The target is a four helix bundle protein from an Omnitrophica bacterium.

Target sequence: MQEASYKKLIAYQKSFDLVKRVYKLTGSFPKAELYGIVSQIRRASVSVPINIAEGYMRGTKEYRQFLKIALGSSAEVETLLCLSKELNFVSSLEYEKIYGINLEVIDHIHK

Starting nanobody, numbered sequentially along the chain: EVQLVESGGGLVQAGGSLRLSCVASGITISGNLMAWYRQPPGNERDWVATILLEFSEYADSVKGRFTVSRDNAKNTLYLQMNSLEPEDTATYYCWDGNNNIWGQGTLVTVSS

This is the structural model for those sequences.
Amino acid sequence: MQEASYKKLIAYQKSFDLVKRVYKLTGSFPKAELYGIVSQIRRASVSVPINIAEGYMRGTKEYRQFLKIALGSSAEVETLLCLSKELNFVSSLEYEKIYGINLEVIDHIHK
Amino acid sequence: EVQLVESGGGLVQAGGSLRLSCVASGITISGNLMAWYRQPPGNERDWVATILLEFSEYADSVKGRFTVSRDNAKNTLYLQMNSLEPEDTATYYCWDGNNNIWGQGTLVTVSS
């Protein structure tokens, strides 16, 4: 019980870090993308910690449902990061760093 | 000292509206995950709404009727409750998810 609760908190903490890094990263994206890719990736990233927190507060009955939503949002972040790299909005080095953080979030959600 | 203080509760007739406030002191809430919960008499605390940055989520039972918002200049979280029903009767609590701090609650009673 305590260990499962602690692992849920780590996933939340890393997902919050992911949001901060996405906002910092997209701050340098072209202004033409403010309502395009920037809006989409920020929304997806924010959805991750929101659903982790909701699952944590509801207990085990609904926990898995909300974690599935969080995993879907992390997959959306991954897709939009990849697109951002292919459109040259982000360097390969920056991409690899944030991609790795997103994988840590996914890994901790599965724990 | 860090505090969340809810206010704006009271007695209201079904179909009416109320706006709850949660004033934060000792912390800045503008970048935090903030939420409203409610505890109906004799029942468990239920999630109502969450806000982080510009995005919000709602429990199905309140979607379309309740709106969470915040005023960063006043360091205040709001819950606008419209089309109130007797089932909305509860003590409403403000929660800061980043600091895991709860307010003491404000009572909302909806009469038929």
């Amino acid at each position: 019980m305590q260990e499962a609760s602690y692992k849920k908190l780590i996933a939340y903490q890393k997902s919050f870090d992911l949001v901060k890094r996405v906002y910092k990263l997209t701050g340098s994206f072209p202004k033409a993308e403010l309502y395009g890719i920037v809006s989409q990736i920020r929304r997806a990233s924010v959805s991750v910690p929101i659903n982790i927190a909701e699952g944590y507060m509801r207990g085990t009955k609904e926990y898995r449902q909300f974690l599935k939503i969080a995993l879907g949002s992390s997959a959306e972040v991954e897709t939009l990061l990849c697109l951002s790299k292919e459109l040259n909005f982000v360097s390969s080095l920056e991409y690899e760093k944030i991609y790795g953080i997103n994988l840590e979030v996914i890994d901790h959600i599965h724990k | 000292e860090v505090q969340l203080v809810e206010s704006g509760g009271g007695l209201v007739q079904a179909g009416g509206s109320l706006r709850l406030s949660c004033v934060a002191s000792g912390i800045t809430i503008s970048g935090n995950l903030m939420a409203w919960y409610r505890q109906p008499p004799g029942n468990e605390r239920d999630w109502v709404a969450t806000i982080l940055l510009e995005f919000s989520e709602y429990a199905d039972s309140v979607k379309g009727r309740f709106t969470v918002s915040r005023d960063n200049a006043k360091n205040t979280l709001y819950l606008q409750m419209n089309s109130l029903e007797p089932e909305d009767t509860a003590t409403y609590y403000c929660w800061d998810g980043n600091n895991n701090i709860w307010g003491q609650g404000t009572l909302v009673t909806v009469s038929s």

All structures and binding outcomes here come from computation, and none has been measured.

## Design 1

Q: The starting nanobody is the first parent sequence, the best so far against which a design is compared. What happens when its CDR2 residue Thr50 changes to Ile?

A: Predicted affinity decreases, and the swap is dropped. Ile replaces a small polar side chain with a larger hydrophobic one, but neither version is placed reliably on the target, so contacts cannot explain the result.

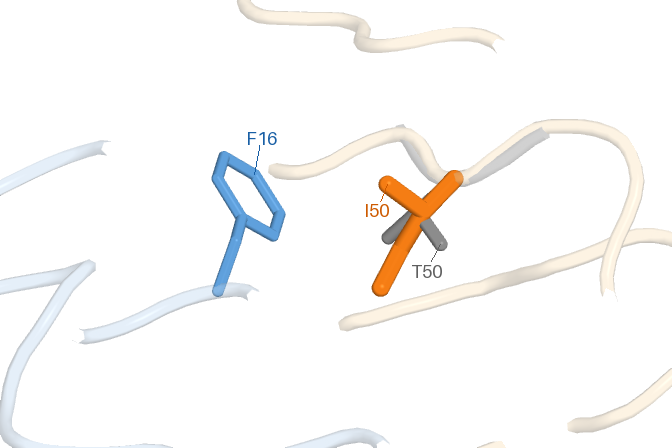
Thr50 to Ile near target Phe16, with the old binder overlaid on the new pose; in the close-ups, old side chains are gray, new ones orange and target residues blue. Each close-up shows one of several predicted models, with close polar atoms joined by dashes; only those that persist from model to model count as bonds in the text.

## Design 2

Q: How does the binder fare with Glu54 to Asn in CDR2?

A: The calculation disfavors it, so Glu54 stays. Asn is shorter and lacks the negative charge. The binding position is uncertain both before and after, leaving the cause unknown.

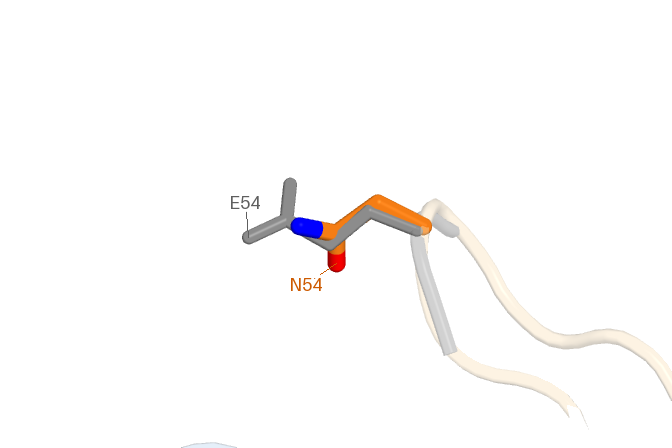
Glu54 to Asn, with the old binder overlaid on the new pose and no target residue close enough to draw.

## Design 3

Q: What follows from two CDR1 swaps together, Gly31 to Asp and Leu33 to Met?

A: The pair is predicted to strengthen binding, and both swaps enter the parent sequence. The model now settles on a pose, in which binder Met33 lies against target Tyr12, Pro49, Ile50 and Ala53. A flexible, nonpolar chain plausibly suits this hydrophobic patch. Asp31 makes no consistent contact, although this design alone cannot divide the credit.

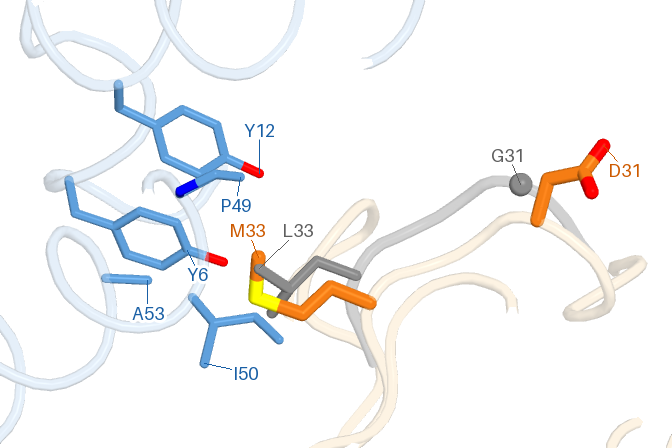
Leu33 to Met and Gly31 to Asp, with target Tyr6, Tyr12, Pro49, Ile50 and Ala53.

## Design 4

Q: What is the effect of Phe55 to Tyr in the binder's CDR2?

A: This is expected to be a weaker binder, and Phe55 is kept. Its ring rests against target Arg42, Arg43 and Val46, whereas the Tyr version has no dependable pose. Arginine's long stem offers nonpolar surface to a ring, and the added hydroxyl may lack room there.

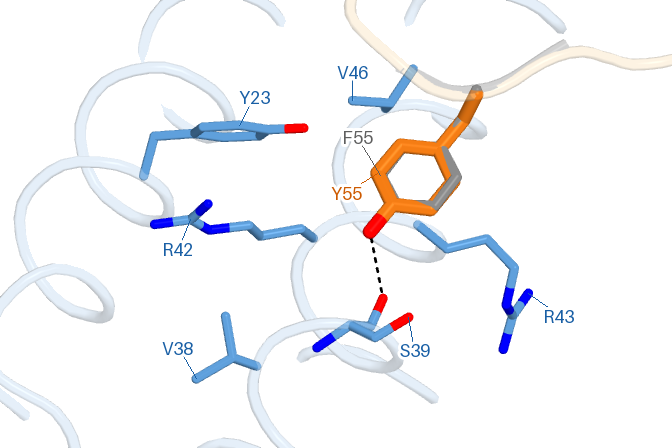
Phe55 to Tyr, with target Tyr23, Ser39, Arg42, Arg43 and Val46.

## Design 5

Q: What does Met34 to Ile do in the binder's CDR1?

A: Predicted affinity increases, and Ile34 joins the parent sequence. Neither side chain touches the target consistently, but the surrounding interface shifts. Binder Met33 trades target Ala53 for Phe16, binder Trp95 picks up Ala53, and the backbone of binder Gly97 gains a hydrogen bond to target Tyr12. Meanwhile, binder Trp47 loses its hydrogen bond to target Glu54 and its contact with Arg58.

Position 34 usually points into a nanobody's core, so the branched Ile may act indirectly by adjusting how the loops sit.

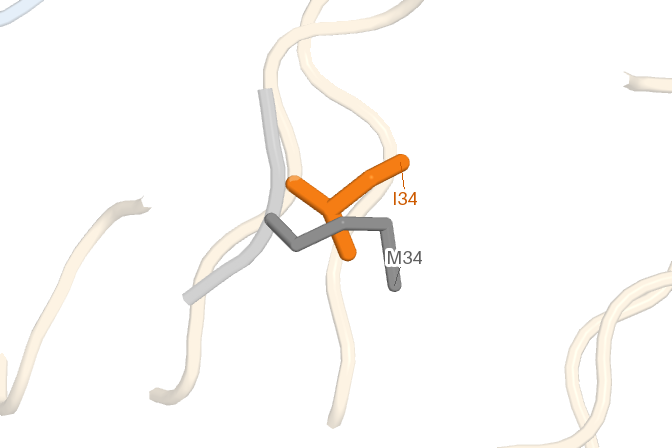
Met34 to Ile, with no target residue near enough to be shown.

## Design 6

Q: How does the binder respond to Thr50 to Lys in CDR2 combined with Gly97 to Arg in CDR3?

A: The combination is expected to reduce affinity sharply, and neither swap is kept. In the parent sequence, Thr50 touches target Ile50 and the Gly97 backbone bonds to target Tyr12. The new design has no reliable placement. Long, charged side chains could crowd either site, so the blame cannot be assigned.

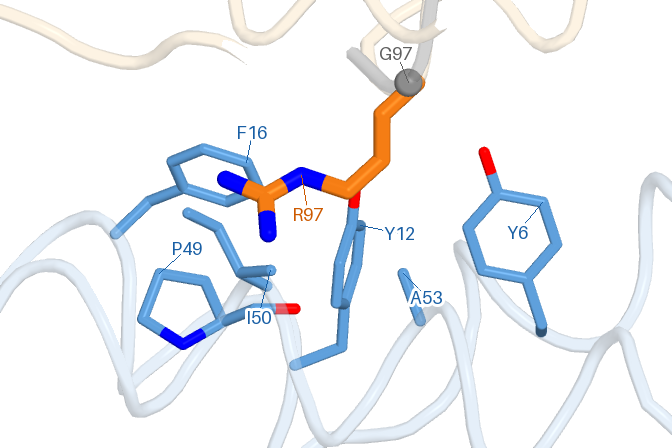
Gly97 to Arg, overlaid on the parent's pose, with target Tyr12, Phe16, Pro49 and Ile50.

## Design 7

Q: What comes of Glu57 to Asp in the binder's CDR2?

A: It is strongly disfavored by the calculation, so Glu57 remains. Glu hydrogen bonds to target Ser47 and Asn51 while lying against target Ile50; with Asp, the pose becomes uncertain. Asp keeps the charge but is one carbon shorter, which suggests that reach matters here.

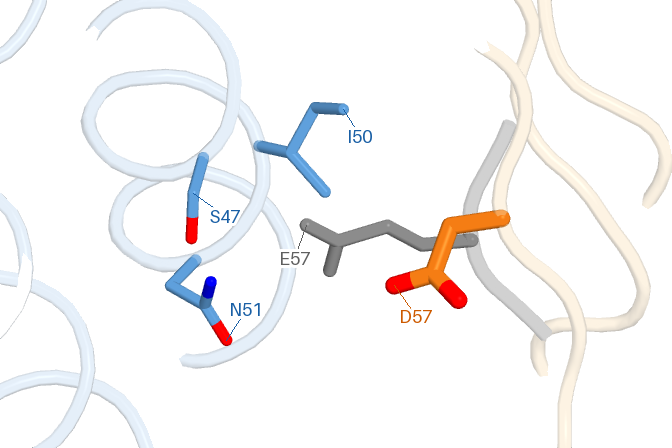
Glu57 to Asp, with target Ser47, Ile50 and Asn51.

## Design 8

Q: How is binding affected by Thr50 to Trp in CDR2?

A: Predicted affinity decreases steeply, and the swap is discarded. Binder Thr50 sits against target Ile50, but the Trp version cannot be placed with confidence. Ile, Lys (with a second swap) and Trp are all larger than Thr and all fare worse, so space is probably limited.

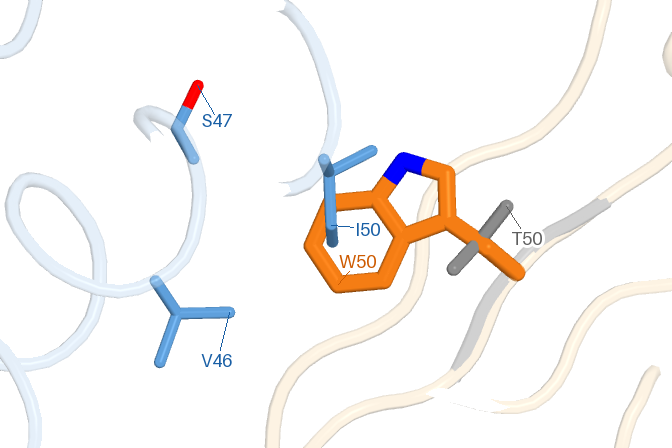
Thr50 to Trp, overlaid on the parent's pose, with target Val46, Ser47 and Ile50.

## Design 9

Q: What happens with Asn100 to Tyr in the binder's CDR3?

A: The swap is expected to enhance affinity and is carried forward. Asn100 has no lasting contact, whereas Tyr100 reaches target Leu9 and Tyr12. Its broad ring likely covers nonpolar surface that the small amide leaves exposed. Elsewhere, binder Tyr37 gains packing against target Glu54, binder Trp47 regains its hydrogen bond to that residue, and binder Glu57 fits more closely against target Ser47.

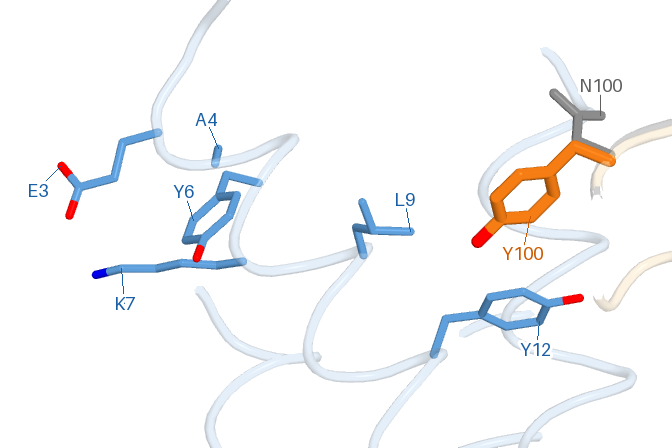
Asn100 to Tyr, with target Tyr6, Lys7, Leu9 and Tyr12.

## Design 10

Q: What is the outcome of Leu52 to Asn in CDR2?

A: The design is expected to be a much weaker binder, so the parent sequence stands. Binder Leu52 makes a hydrophobic contact with target Val46, and with Asn no clear pose emerges. The two are similar in shape, which points to the cost of placing a polar amide against a nonpolar surface.

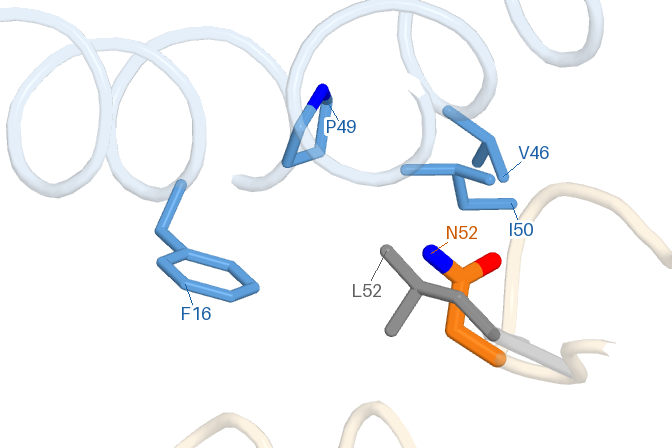
Leu52 to Asn, overlaid on the parent's pose, with target Phe16, Val46, Pro49 and Ile50.

## Design 11

Q: How do Met33 to Leu in CDR1 and Glu57 to Arg in CDR2 perform together?

A: They are predicted to weaken binding greatly, and both are dropped. Leu33 keeps target Ile50 but gives up Tyr12, Phe16 and Pro49. Arg57 also touches Ile50, without Glu's hydrogen bonds to target Ser47 and Asn51.

Binder Tyr37 and Trp47 lose packing on target Glu54 and Phe66, respectively. The hydrogen bond to target Tyr12 passes from binder Gly97 to Asn98, and binder Leu52 gains target Phe16 and Ile50. Either swap could drive the decline.

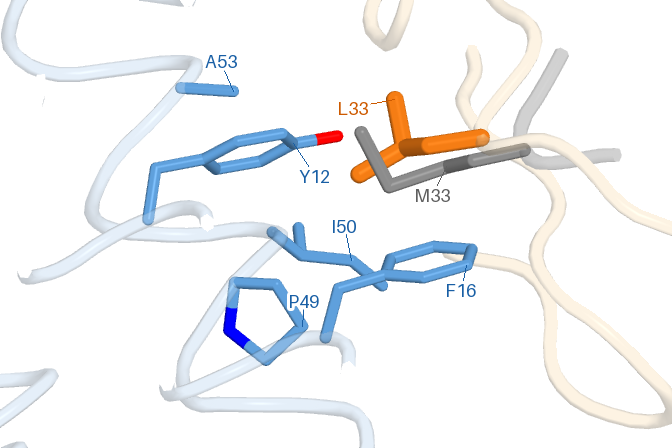
Met33 to Leu, with target Tyr12, Phe16, Pro49, Ile50 and Ala53.

## Design 12

Q: What results from pairing Met33 to Trp in CDR1 with Tyr100 to Ile in CDR3?

A: The calculation heavily disfavors the pair, and the parent sequence is unchanged. Met33 and Tyr100 both contact target Tyr12, and without them the model finds no settled pose. Trp may be too bulky for Met's niche, and Ile too short to span target Leu9 and Tyr12, but the effects are not separated.

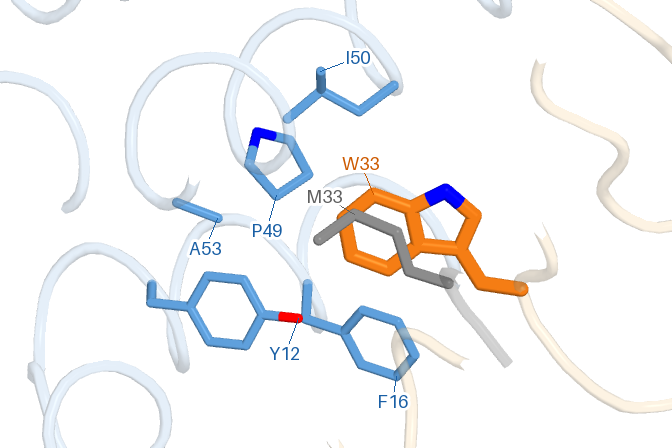
Met33 to Trp, with target Tyr12, Phe16, Pro49, Ile50 and Ala53.

## Design 13

Q: What does Leu53 to Tyr do in the binder's CDR2?

A: Predicted affinity is about the same, and Leu53 is retained. Tyr keeps Leu's contact with target Tyr23 and adds Val19, while binder Glu57 loses its packing on target Ser47. The site seems to have room for a ring, but touching more of the target here brings no net gain.

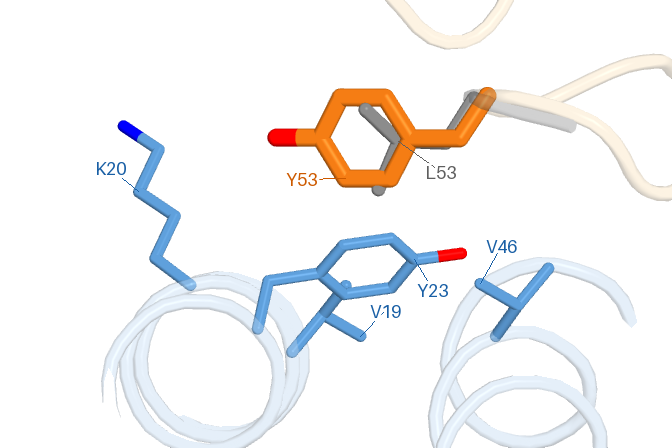
Leu53 to Tyr, with target Val19, Lys20, Tyr23 and Val46.

## Design 14

Q: How does the CDR1 swap Met33 to Leu fare on its own?

A: It is expected to reduce affinity substantially, so Met33 stays. Leu still touches target Tyr12, Pro49 and Ile50, but exchanges Phe16 for Ala53. As in design 11, binder Leu52 gains target Phe16 and Ile50, and Asn98 replaces Gly97 in bonding to target Tyr12. Binder Tyr37 and Glu57 lose packing on target Glu54 and Ser47, respectively.

Branched Leu may seat the binder less well than slender Met. This result also suggests that Met33 contributes to the gain in design 3.

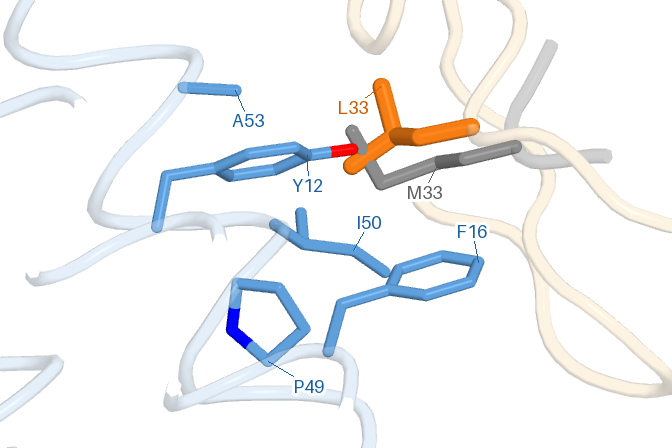
Met33 to Leu, shown with target Tyr12, Phe16, Pro49, Ile50 and Ala53.

## Design 15

Q: And what of Met33 to Ile at the same binder position?

A: Predicted affinity decreases markedly, and the swap is set aside. Met's fit against target Tyr12, Phe16, Pro49 and Ile50 gives way to an uncertain pose. Both Ile and Leu are hydrophobic, so the patch appears to need Met's length and flexibility too.

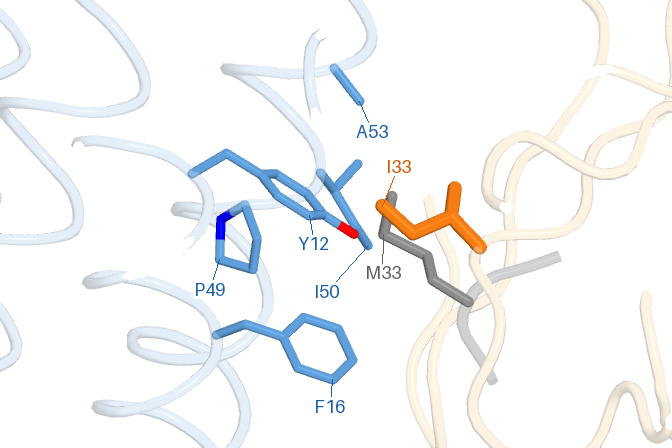
Met33 to Ile, with target Tyr12, Phe16, Pro49, Ile50 and Ala53.

## Design 16

Q: What happens when Glu57 to Arg is the only swap in the binder?

A: A far weaker binder is expected, and Glu57 is kept. No trustworthy pose remains to show a substitute for its hydrogen bonds to target Ser47 and Asn51. Arg is longer and donates hydrogen bonds where Glu accepts them. Taken with Asp, this implies that the site needs an acceptor at the right distance.

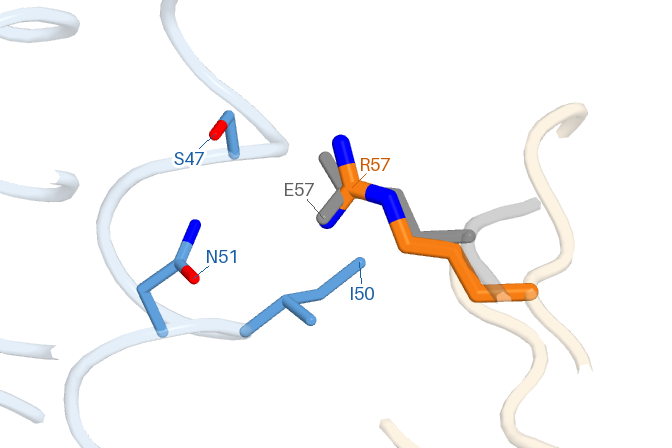
Glu57 to Arg, with target Ser47, Ile50 and Asn51.

## Design 17

Q: How does Phe55 to Trp in CDR2 affect the binder?

A: It is predicted to weaken binding severely and is not adopted. Phe fits against target Arg42, Arg43 and Val46, while the Trp version has no well-defined placement. Tyr and Trp both add bulk and a polar group, and either feature could upset a snug fit.

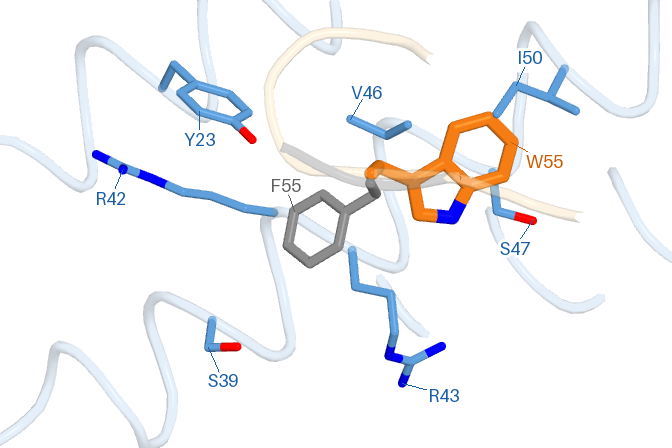
Phe55 to Trp, overlaid on the parent's pose, with target Tyr23, Arg42, Arg43 and Val46.

## Design 18

Q: What follows from Met33 to Lys in CDR1 together with Phe55 to Val in CDR2?

A: The design is strongly disfavored by the calculation, and neither swap is retained. The binder moves to a different pose. Lys33 touches target Ser28 and forms a salt bridge with Glu94, while Val55 meets target Leu93, Glu94 and Lys97. Charging one hydrophobic anchor and shrinking another plausibly undermines the original site, though their separate roles are unknown.

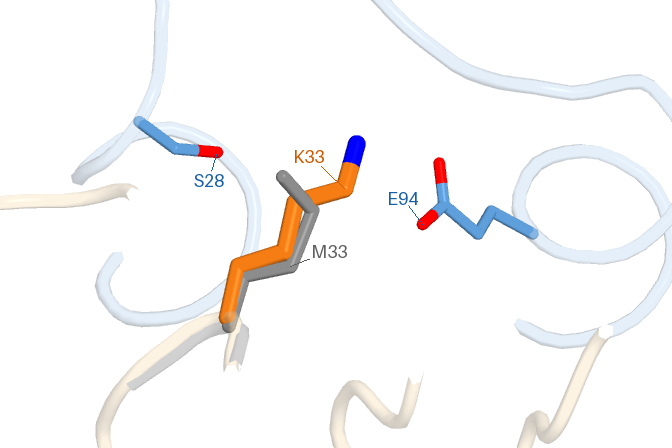
Met33 to Lys, with target Ser28 and Glu94 and the old binder overlaid on the new pose.

## What the target wants

The best overall is design 9, which carries Gly31 to Asp, Leu33 to Met, Met34 to Ile and Asn100 to Tyr. It has a confidently modelled interface and is expected to bind far more strongly than the starting nanobody.

Final sequence: EVQLVESGGGLVQAGGSLRLSCVASGITISDNMIAWYRQPPGNERDWVATILLEFSEYADSVKGRFTVSRDNAKNTLYLQMNSLEPEDTATYYCWDGNNYIWGQGTLVTVSS

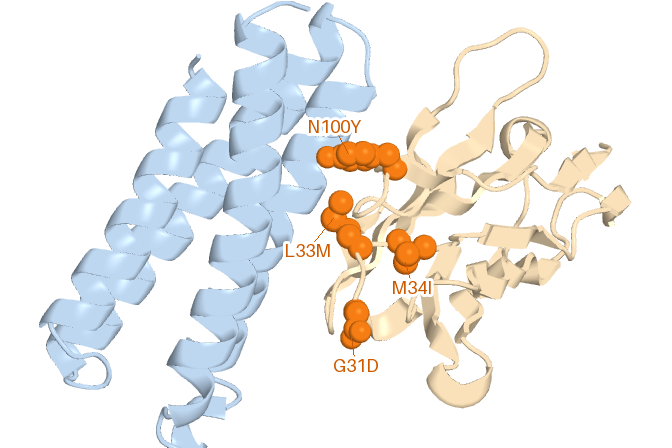
The final complex, with the target pale blue, the binder pale orange and side chains that differ from the start as orange spheres.

The predictions favor closely fitted nonpolar side chains on the target's helices. Flexible Met at binder position 33 suits target Tyr12, Phe16, Pro49 and Ile50, and aromatic Tyr at 100 extends that cover to Leu9. In CDR2, they favor small Thr50 against target Ile50, hydrophobic Leu52 against Val46, and Phe55 against Arg42, Arg43 and Val46. Binder Glu57 supplies acceptors at the right reach for target Ser47 and Asn51. Ile34 seems to help indirectly, and position 53 accepts Leu or Tyr.

The framework also contributes, through positions left untested. Binder Tyr37 and Trp47 hydrogen bond to target Glu54, binder Asp46 pairs with target Arg58, and binder Trp102 rests on target Met57.

The calculations disfavor branched replacements at binder position 33, larger side chains at 50 or 55, a polar amide at 52, and shortening Glu57 or reversing its charge. At these sites, even a chemically similar residue can be predicted to cost a great deal of affinity.